Changes to a minibinder against a DUF1439 domain-containing protein

The target is a DUF1439 domain-containing protein from Azohydromonas.

Target sequence: MNTARRRLLLSFPFLGLAGCAGLGLPSQLTLTQAELDERLARRFPRTQRVLEVLELTLSAPRVALLPQSNRLACDFALGLRDRLFDSQYAGRIGFDTGLRWEPSDATLRLSQVTVQRLELDTAPRALSAQGQRLGRLLAEQLLEGFTLWQMPEEQHRRLQRAGLTVGPIEVTEQGLVARFTPLAPR

Starting binder sequence: RRRKYRRIIRLFIEFFREMFEAFRRALERDDDGDDDDDGEDALREFYRSLILSFLFMISLFLIFND

Structure prediction before any mutation:
Amino acid sequence: MNTARRRLLLSFPFLGLAGCAGLGLPSQLTLTQAELDERLARRFPRTQRVLEVLELTLSAPRVALLPQSNRLACDFALGLRDRLFDSQYAGRIGFDTGLRWEPSDATLRLSQVTVQRLELDTAPRALSAQGQRLGRLLAEQLLEGFTLWQMPEEQHRRLQRAGLTVGPIEVTEQGLVARFTPLAPR
Amino acid sequence: RRRKYRRIIRLFIEFFREMFEAFRRALERDDDGDDDDDGEDALREFYRSLILSFLFMISLFLIFND
Repeated sequence: MNTARRRLLLSFPFLGLAGCAGLGLPSQLTLTQAELDERLARRFPRTQRVLEVLELTLSAPRVALLPQSNRLACDFALGLRDRLFDSQYAGRIGFDTGLRWEPSDATLRLSQVTVQRLELDTAPRALSAQGQRLGRLLAEQLLEGFTLWQMPEEQHRRLQRAGLTVGPIEVTEQGLVARFTPLAPR
Repeated sequence: RRRKYRRIIRLFIEFFREMFEAFRRALERDDDGDDDDDGEDALREFYRSLILSFLFMISLFLIFND
């Protein structure tokens, strides 16, 4: 993106919209598949360490839109580095989820998570089928309510001043859409 | 949030109990006349898997609830 083009895009289109369409707030929030993929690519890989003996890495996010059920299918590669037994393991976690808007902190969150796949190289030796099912249920509870996106504070304040909030989240073939709806009159 | 944590703790306890029962079954199989070297290696791998599974779940909890 060229500096001159970027300056023109940022200065004149936004200023023109504010000046000519000062009443022209967008009527909806949209995220295309490409924008969703880019946001995930910026947030991953993520690594968590426990007691400096275990390192869990989530990487290679893949997201599929499921418009017919109004859900997302998500898949991550898992990496586990174990310093206690000096080993590395690979795995995958796959789940599908709905989306909800949380108005108290202006976030888009996972809701009603169902874990479809939770695999590690060594897990089959340690667990029965029932143990594996319990592990998936536990993962579902851990994923529930995870923040996918935070609305910028400035945009949230503009919605509040306009008496609007984010309505139901719709998953479409092209991306995520949520219309802005009026706050209840009071 | 307290109801979610109580459910998570209950699932953790049930998961750990299931792993312990699988460990017990593996010990009973060793008493039935398996080779000592194979049995000891299997028990060590099973014990290792128990610890790694537990630490893995704690790690997963921390990565998604931070």

All structures and outcomes described here come from computed predictions of the interface, and no affinity has been measured.

1. The first variant changes the binder by Glu18Asp in helix 1 and by Leu52Ala and Phe61Gln in helix 2. The starting design, the initial baseline, cannot be placed reliably on the target, so the old residues have no known partners. It would seem that these changes leave predicted affinity lower. The variant cannot be placed either, so contacts offer no explanation, and the baseline stays.

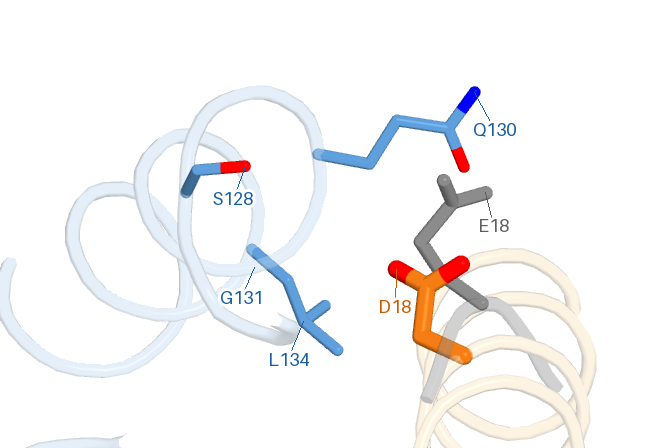
Glu18Asp near target Ser128, Gln130, Gly131 and Leu134, with the old side chain gray, the new one orange and target residues blue. Dashes in these pictures mark polar contacts in a single prediction; a bond that most other predictions lack is treated as absent in the text.

2. Phe15Leu and Arg17Gln in helix 1 accompany Phe61Tyr and Leu62Lys in helix 2, again with no known starting contacts. As a result of these changes, predicted affinity increases, and all four enter the baseline. The binder now has a defined position: Leu15 meets target Leu134, Tyr61 meets target Leu142, and Lys62 lies along target Gln48 and hydrogen-bonds to the backbone of target Arg49. Gln17 has no persistent partner. Matching leucine with leucine and offering lysine to a polar edge may both help.

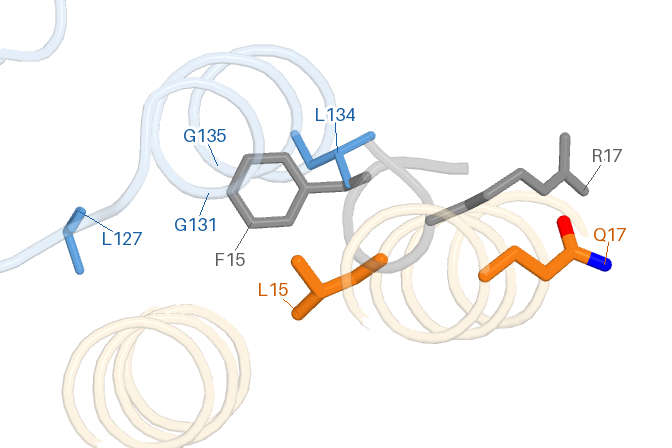
Phe15Leu and Arg17Gln with target Leu127, Gly131, Leu134 and Gly135.

3. Leu11Tyr, Arg48Met and Lys62Tyr alter both helices. Binder Leu11 rests against target Leu137 and Leu138, binder Arg48 touches target Phe85 and hydrogen-bonds to target Tyr89, and Lys62 holds the contacts just described. The variant is dropped, being predicted to bind far worse. It no longer docks convincingly. Tyrosine may be too bulky at 11, and methionine cannot replace arginine's hydrogen bond, but the causes cannot be separated.

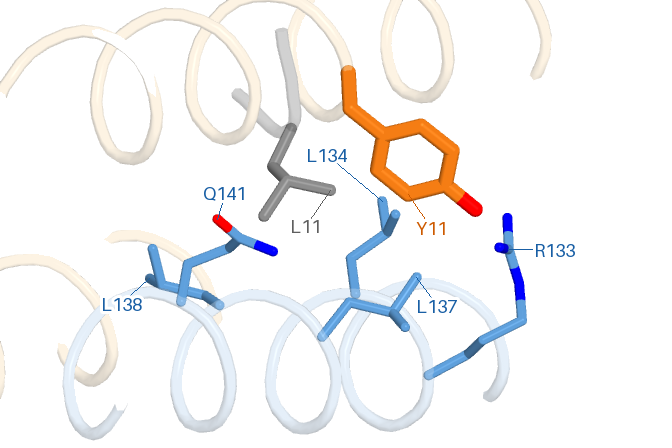
Leu11Tyr, overlaid on the baseline pose, with target Leu134, Leu137, Leu138 and Gln141.

4. Ile8Val in helix 1 joins Ser59Ala and Ile63Met in helix 2. Ile8 touches target Leu138 and Ser59 touches target Leu56. Ile63 contacts target Arg46, Gln48, Leu56 and Leu58, with a backbone hydrogen bond to the first. The variant shows better predicted binding and becomes the baseline. All these contacts persist, while Val8 adds target Leu142, Met63 adds target Thr47, and binder Arg48 gains a hydrogen bond to target Ser87. Alanine favors a helix and spares a hydroxyl from burial against leucine, which plausibly contributes.

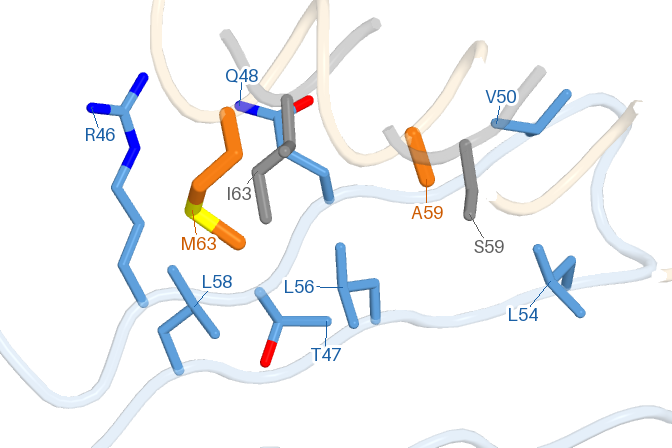
Ile63Met and Ser59Ala with target Arg46, Thr47, Gln48, Leu56 and Leu58.

5. The changes are Glu14Leu in helix 1 and Glu40Lys and Met57Phe in helix 2. Glu14 lies against target Leu134, Glu40 has no regular partner, and Met57 touches target Leu138 and Leu142. The model suggests that the set enhances recognition of the target, and it is carried forward. Phe57 retains both partners and adds target Leu118, Gly135 and Ala139, so its ring probably fills this nonpolar hollow more completely. Leu14 gives target Leu134 an uncharged neighbor, and binder Glu18 gains contact with target Gly131. Lys40 stays off the interface.

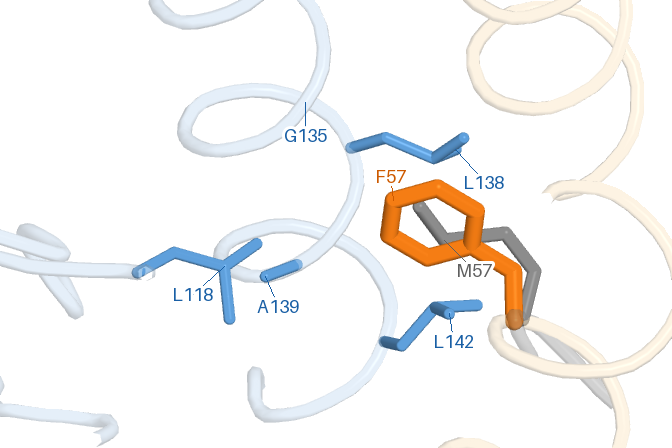
Met57Phe with target Leu118, Gly135, Leu138, Ala139 and Leu142.

6. Glu18His is combined with Asn65Leu and Asp66Val at the binder's C-terminus. Glu18 hydrogen-bonds to target Ser128 and touches target Gln130 and Gly131. Asn65 hydrogen-bonds to the backbone of target Leu142, and Asp66 forms a salt bridge with target Arg46. These changes appear to leave predicted affinity lower, so the baseline stands. His18 keeps the serine bond and adds one to the backbone of target Gly131, which binder Leu15 no longer reaches. Leu65 and Val66 both disengage, suggesting that nonpolar side chains suit this end poorly.

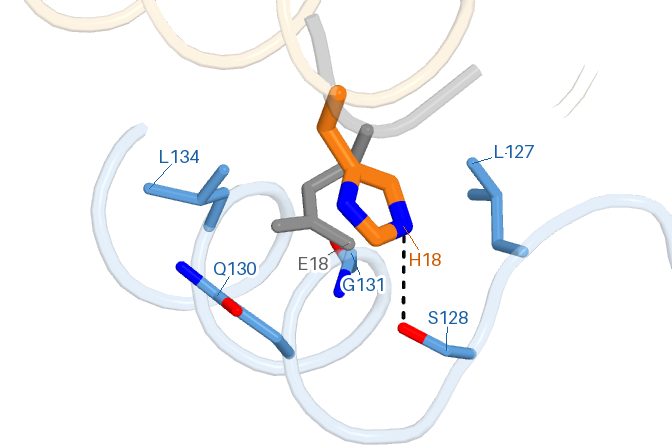
Glu18His with target Ser128, Gln130, Gly131 and Leu134.

7. Leu14Arg, Leu52Lys and Ala59Glu each introduce a charge. Leu14 touches target Leu134, Leu52 sits among target Asp82, Phe85 and Tyr89, and Ala59 faces target Leu56. With these changes, computed affinity falls steeply, and the variant is discarded. No dependable complex emerges. Burying charges against largely nonpolar surfaces is the likely cost, even with target Asp82 near position 52. An earlier baseline docked with glutamate at 14, so charge is not excluded there.

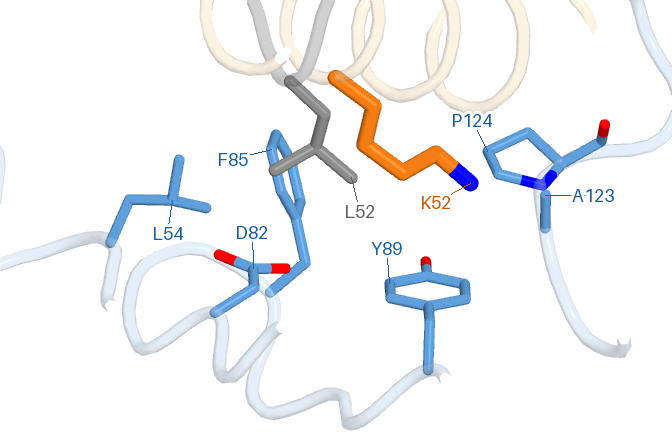
Leu52Lys, overlaid on the baseline pose, with target Leu54, Asp82, Phe85 and Tyr89.

8. This variant combines Asp34Gly, in the loop between the helices, with Lys62Ile, Met63Ile and Asp66Asn. Asp34 has no lasting target contact, while the other three engage the target strand from Arg46 to Arg49. The prediction is no gain, no loss, and the baseline is retained. Ile62 still touches target Gln48 but lacks the hydrogen bond, Ile63 gives up target Thr47, and Asn66 only grazes target Arg46. The lysine bond and the salt bridge thus look dispensable, although new contacts, such as binder Leu55 with target Val53, could compensate.

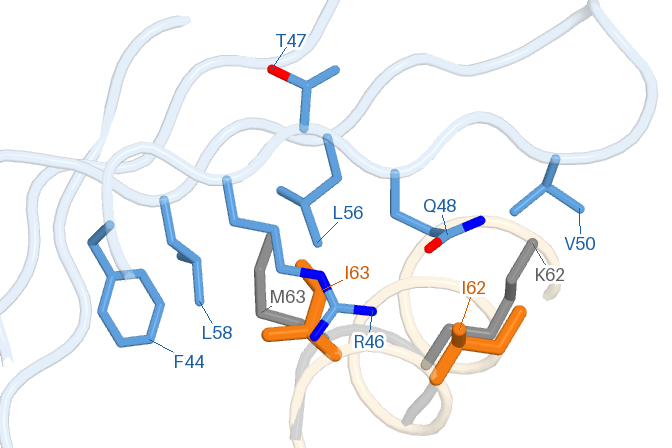
Met63Ile and Lys62Ile with target Arg46, Thr47, Gln48, Leu56 and Leu58.

9. Leu55Phe, Ala59Val and Leu60Val all fall in helix 2. Leu55 touches target Val50 and Leu54, Ala59 touches target Leu56, and Leu60 bridges target Leu56, Ala139 and Leu142. The variant shows much poorer predicted binding and is set aside. Its position on the target becomes uncertain. Every new residue is nonpolar, so shape probably matters: positions 55 and 59 grow, position 60 shortens, and the β-branched valines are less suited to a helix.

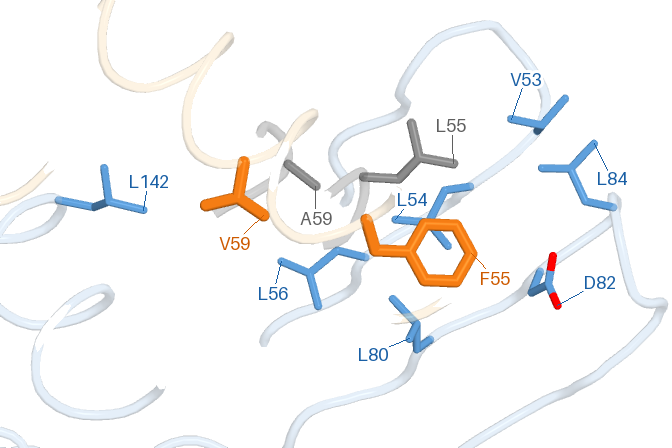
Leu55Phe and Ala59Val, overlaid on the baseline pose, with target Val53, Leu54, Leu56 and Leu80.

10. Glu45Asp, Leu55Ala and Phe57Ile shorten three side chains in helix 2. Glu45 brushes target Pro124 and Arg125, Leu55 meets target Val50 and Leu54, and Phe57 occupies the hollow described in paragraph 5. The model suggests that these changes hinder recognition, and none is kept. Asp45 gains a salt bridge to target Arg125 and Ala55 keeps its partners, but Ile57 loses target Leu118, Gly135 and Ala139. Binder Ile51 and Leu52 also leave target Phe85. The lost nonpolar contact apparently outweighs the new charge pair.

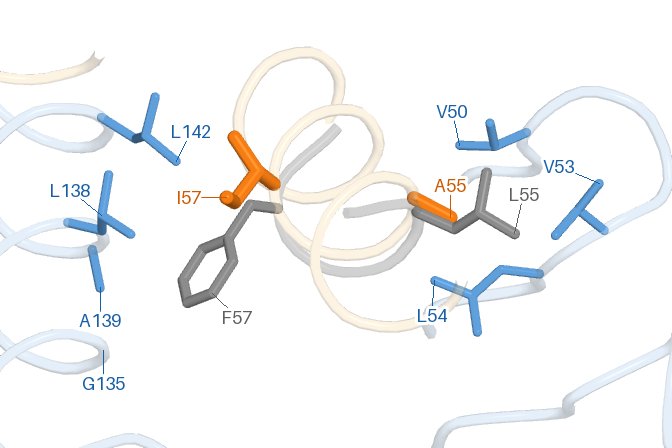
Phe57Ile and Leu55Ala with target Val50, Leu54, Gly135, Leu138, Ala139 and Leu142.

11. Leu14Thr and Leu15His are tested with Arg48Phe. Both leucines touch target Leu134, and Leu15 also reaches target Gly131. Binder Arg48 lies against target Phe85 and hydrogen-bonds to target Ser87 and Tyr89. It would seem that the changes leave predicted affinity far lower, and the baseline is unchanged. The model finds no reliable arrangement. Target Leu134 would face more polar neighbors, and phenylalanine cannot bond to the two hydroxyls as arginine does; either could be responsible.

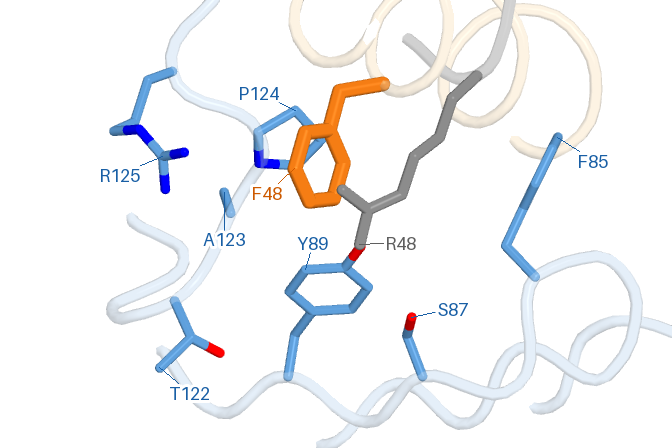
Arg48Phe, overlaid on the baseline pose, with target Phe85, Ser87 and Tyr89.

12. The changes are Gly39Leu, Glu45Phe, Lys62Gln and Asp66Asn. Gly39, early in helix 2, has no steady partner, and Glu45 skims target Pro124 and Arg125. Lys62 engages target Gln48 and Arg49, and Asp66 pairs with target Arg46. As a result of the changes, predicted affinity decreases sharply, and they are rejected. Phe45 now touches target Pro124, Gln62 hydrogen-bonds to target Gln48, Asn66 loses the salt bridge, and Leu39 remains unengaged. These modest shifts do not explain so large a loss.

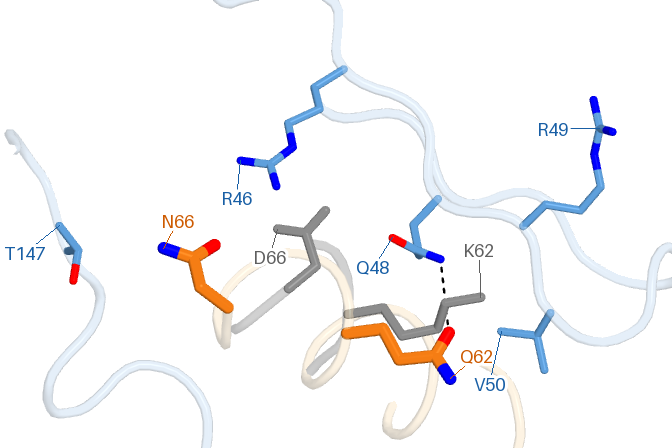
Lys62Gln and Asp66Asn with target Arg46, Gln48 and Arg49.

13. Arg48Ile, Leu60Tyr and Phe64Val span helix 2. Binder Arg48 engages target Phe85, Ser87 and Tyr89, Leu60 meets target Leu56, Ala139 and Leu142, and Phe64 contacts target Leu58, Leu143 and Phe146. This variant is a drop, with far weaker binding expected. It cannot be docked with confidence. Besides the loss of arginine's hydrogen bonds, tyrosine may overfill the site at 60 and valine may leave a gap at 64.

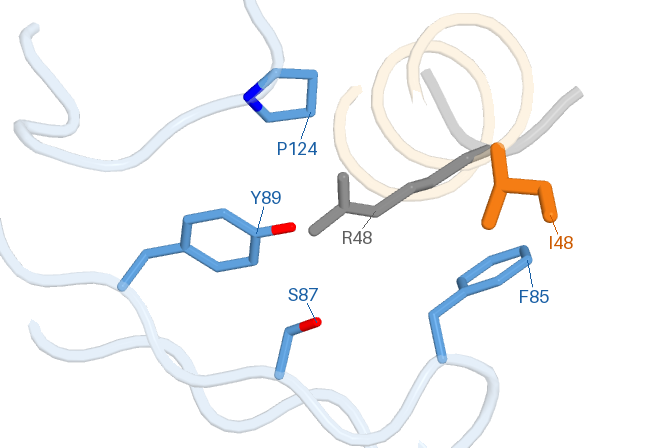
Arg48Ile, overlaid on the baseline pose, with target Phe85, Ser87, Tyr89 and Pro124.

14. This variant carries Leu14Val, Glu45Asp, Ile51Trp and Asp66Asn. Leu14 touches target Leu134, Glu45 grazes target Pro124 and Arg125, Ile51 touches target Phe85, and Asp66 pairs with target Arg46. The variant shows poorer predicted binding and is not adopted. Val14 keeps its partner, but Asp45 and Asn66 have none. Trp51 adds target Val53 and Leu84, while binder Leu52 loses target Phe85 and Lys62 loses its hydrogen bond. The large indole may gain its contacts at its neighbor's expense.

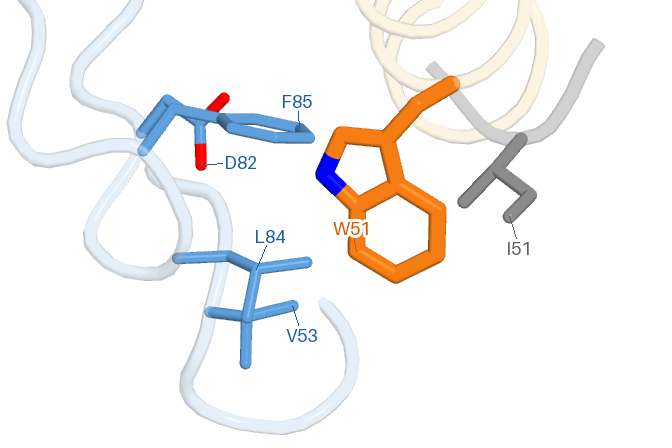
Ile51Trp with target Val53, Asp82, Leu84 and Phe85.

15. Val8Ile and Ile51Val are combined with Asp66Asn. Val8 touches target Leu138 and Leu142, Ile51 touches target Phe85, and Asp66 forms the salt bridge to target Arg46. The model suggests that recognition is essentially unaffected, and the baseline stays. Ile8 adds target Gln141, Val51 keeps its partner, and Asn66 retains only a marginal contact. Positions 8 and 51 seem to accept either branched residue. With paragraph 8, this also hints that Ser59Ala mattered in paragraph 4, though it is never tested alone.

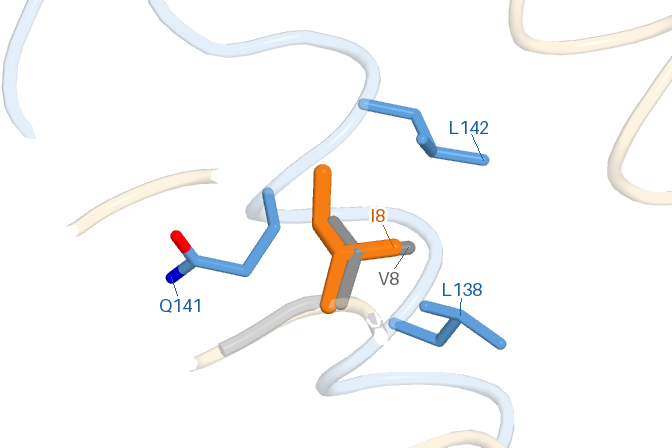
Val8Ile with target Leu138, Gln141 and Leu142.

16. Leu11Tyr, Phe57Gln and Phe64Tyr each add a polar group. Leu11 touches target Leu137 and Leu138, Phe57 fills the hollow between target Leu118 and Leu142, and Phe64 meets target Leu58, Leu143 and Phe146. The changes appear to leave predicted affinity much lower and are not retained. No well-defined complex is obtained. An amide or hydroxyl on these nonpolar surfaces would probably shed water without finding a replacement hydrogen-bond partner.

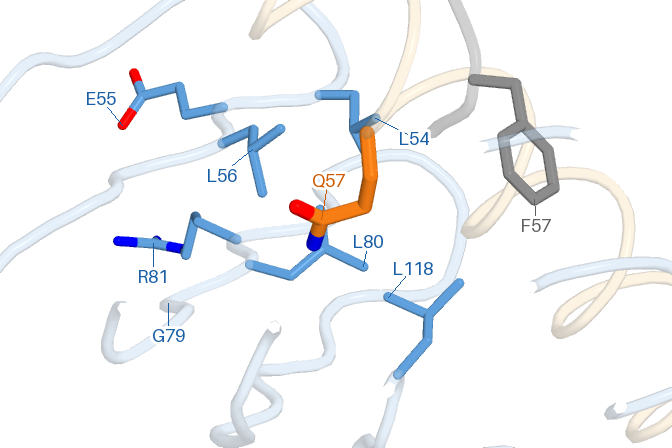
Phe57Gln, overlaid on the baseline pose, with target Leu54, Leu56, Leu80 and Leu118.

17. Ala22Val in helix 1 accompanies Glu45Tyr and Ser53Thr in helix 2. Ala22 just reaches target Ala126, Glu45 brushes target Pro124 and Arg125, and Ser53 has no consistent partner. As a result of these changes, predicted affinity increases, and the variant becomes the baseline. Val22 settles against target Ala126 and Ser128. Tyr45 lies along target Arg125 and hydrogen-bonds to its backbone, a bond the phenylalanine of paragraph 12 lacks. Thr53 grazes target Thr122 and Ala123, and binder Ser49 also meets the latter. Closer coverage of this target loop plausibly outweighs the loss of Lys62's hydrogen bond and of Phe57's contact with target Leu142.

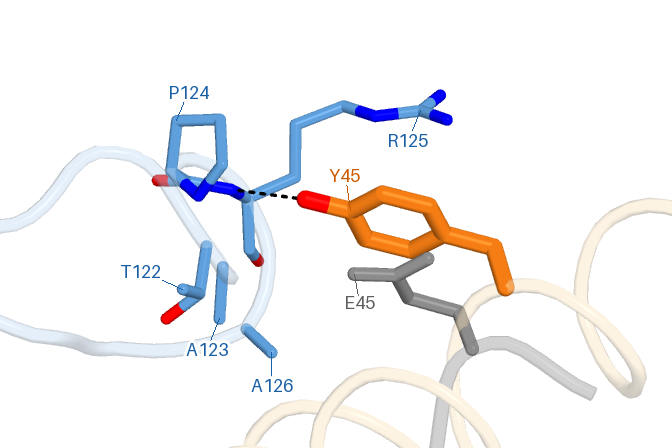
Glu45Tyr with target Thr122, Ala123, Pro124, Arg125 and Ala126.

Variant 17 is the best design overall, combining the changes from paragraphs 2, 4, 5 and 17. It is predicted to bind far better than the starting design, with a confidently modelled interface.

Final binder sequence: RRRKYRRVIRLFILLFQEMFEVFRRALERDDDGDDDDDGKDALRYFYRSLILTFLFFIALYKMFND

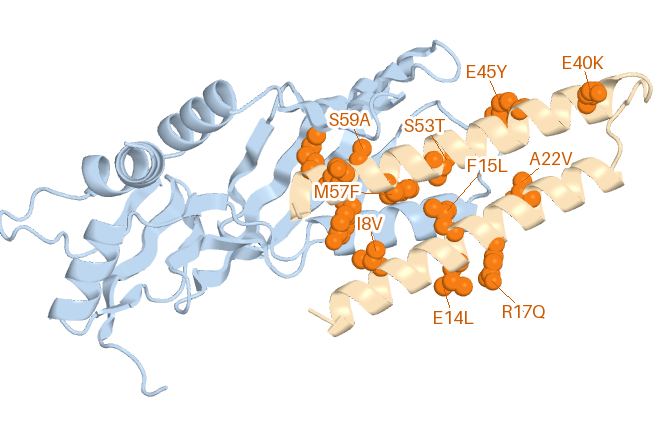
The final complex, with the target pale blue, the binder pale orange and side chains that differ from the start as orange spheres.

The predictions favor a closely fitted nonpolar core, although every variant changes several residues and individual preferences remain inferences. In binder helix 1, Val8, Leu11, Phe12, Leu14 and Leu15 cover the target helix from Leu134 to Leu142. In binder helix 2, they favor leucines at 52, 55 and 60, a small alanine at 59 against target Leu56, and phenylalanines at 57 and 64, which reach target Leu118 and Leu138, and target Leu58, Leu143 and Phe146, respectively.

Around this core, the predictions favor hydrogen-bonding side chains: binder Glu18 at target Ser128, Arg48 at target Tyr89, Asn65 at the backbone of target Leu142, and Tyr45 at the backbone of target Arg125, with binder Val22 covering the same target loop. Binder positions 8, 51, 62, 63 and 66 tolerate some variation, and the terminal salt bridge appears optional. The predictions argue against placing charged or polar groups in the core, changing the size of its side chains markedly, or replacing binder Arg48 with a nonpolar residue.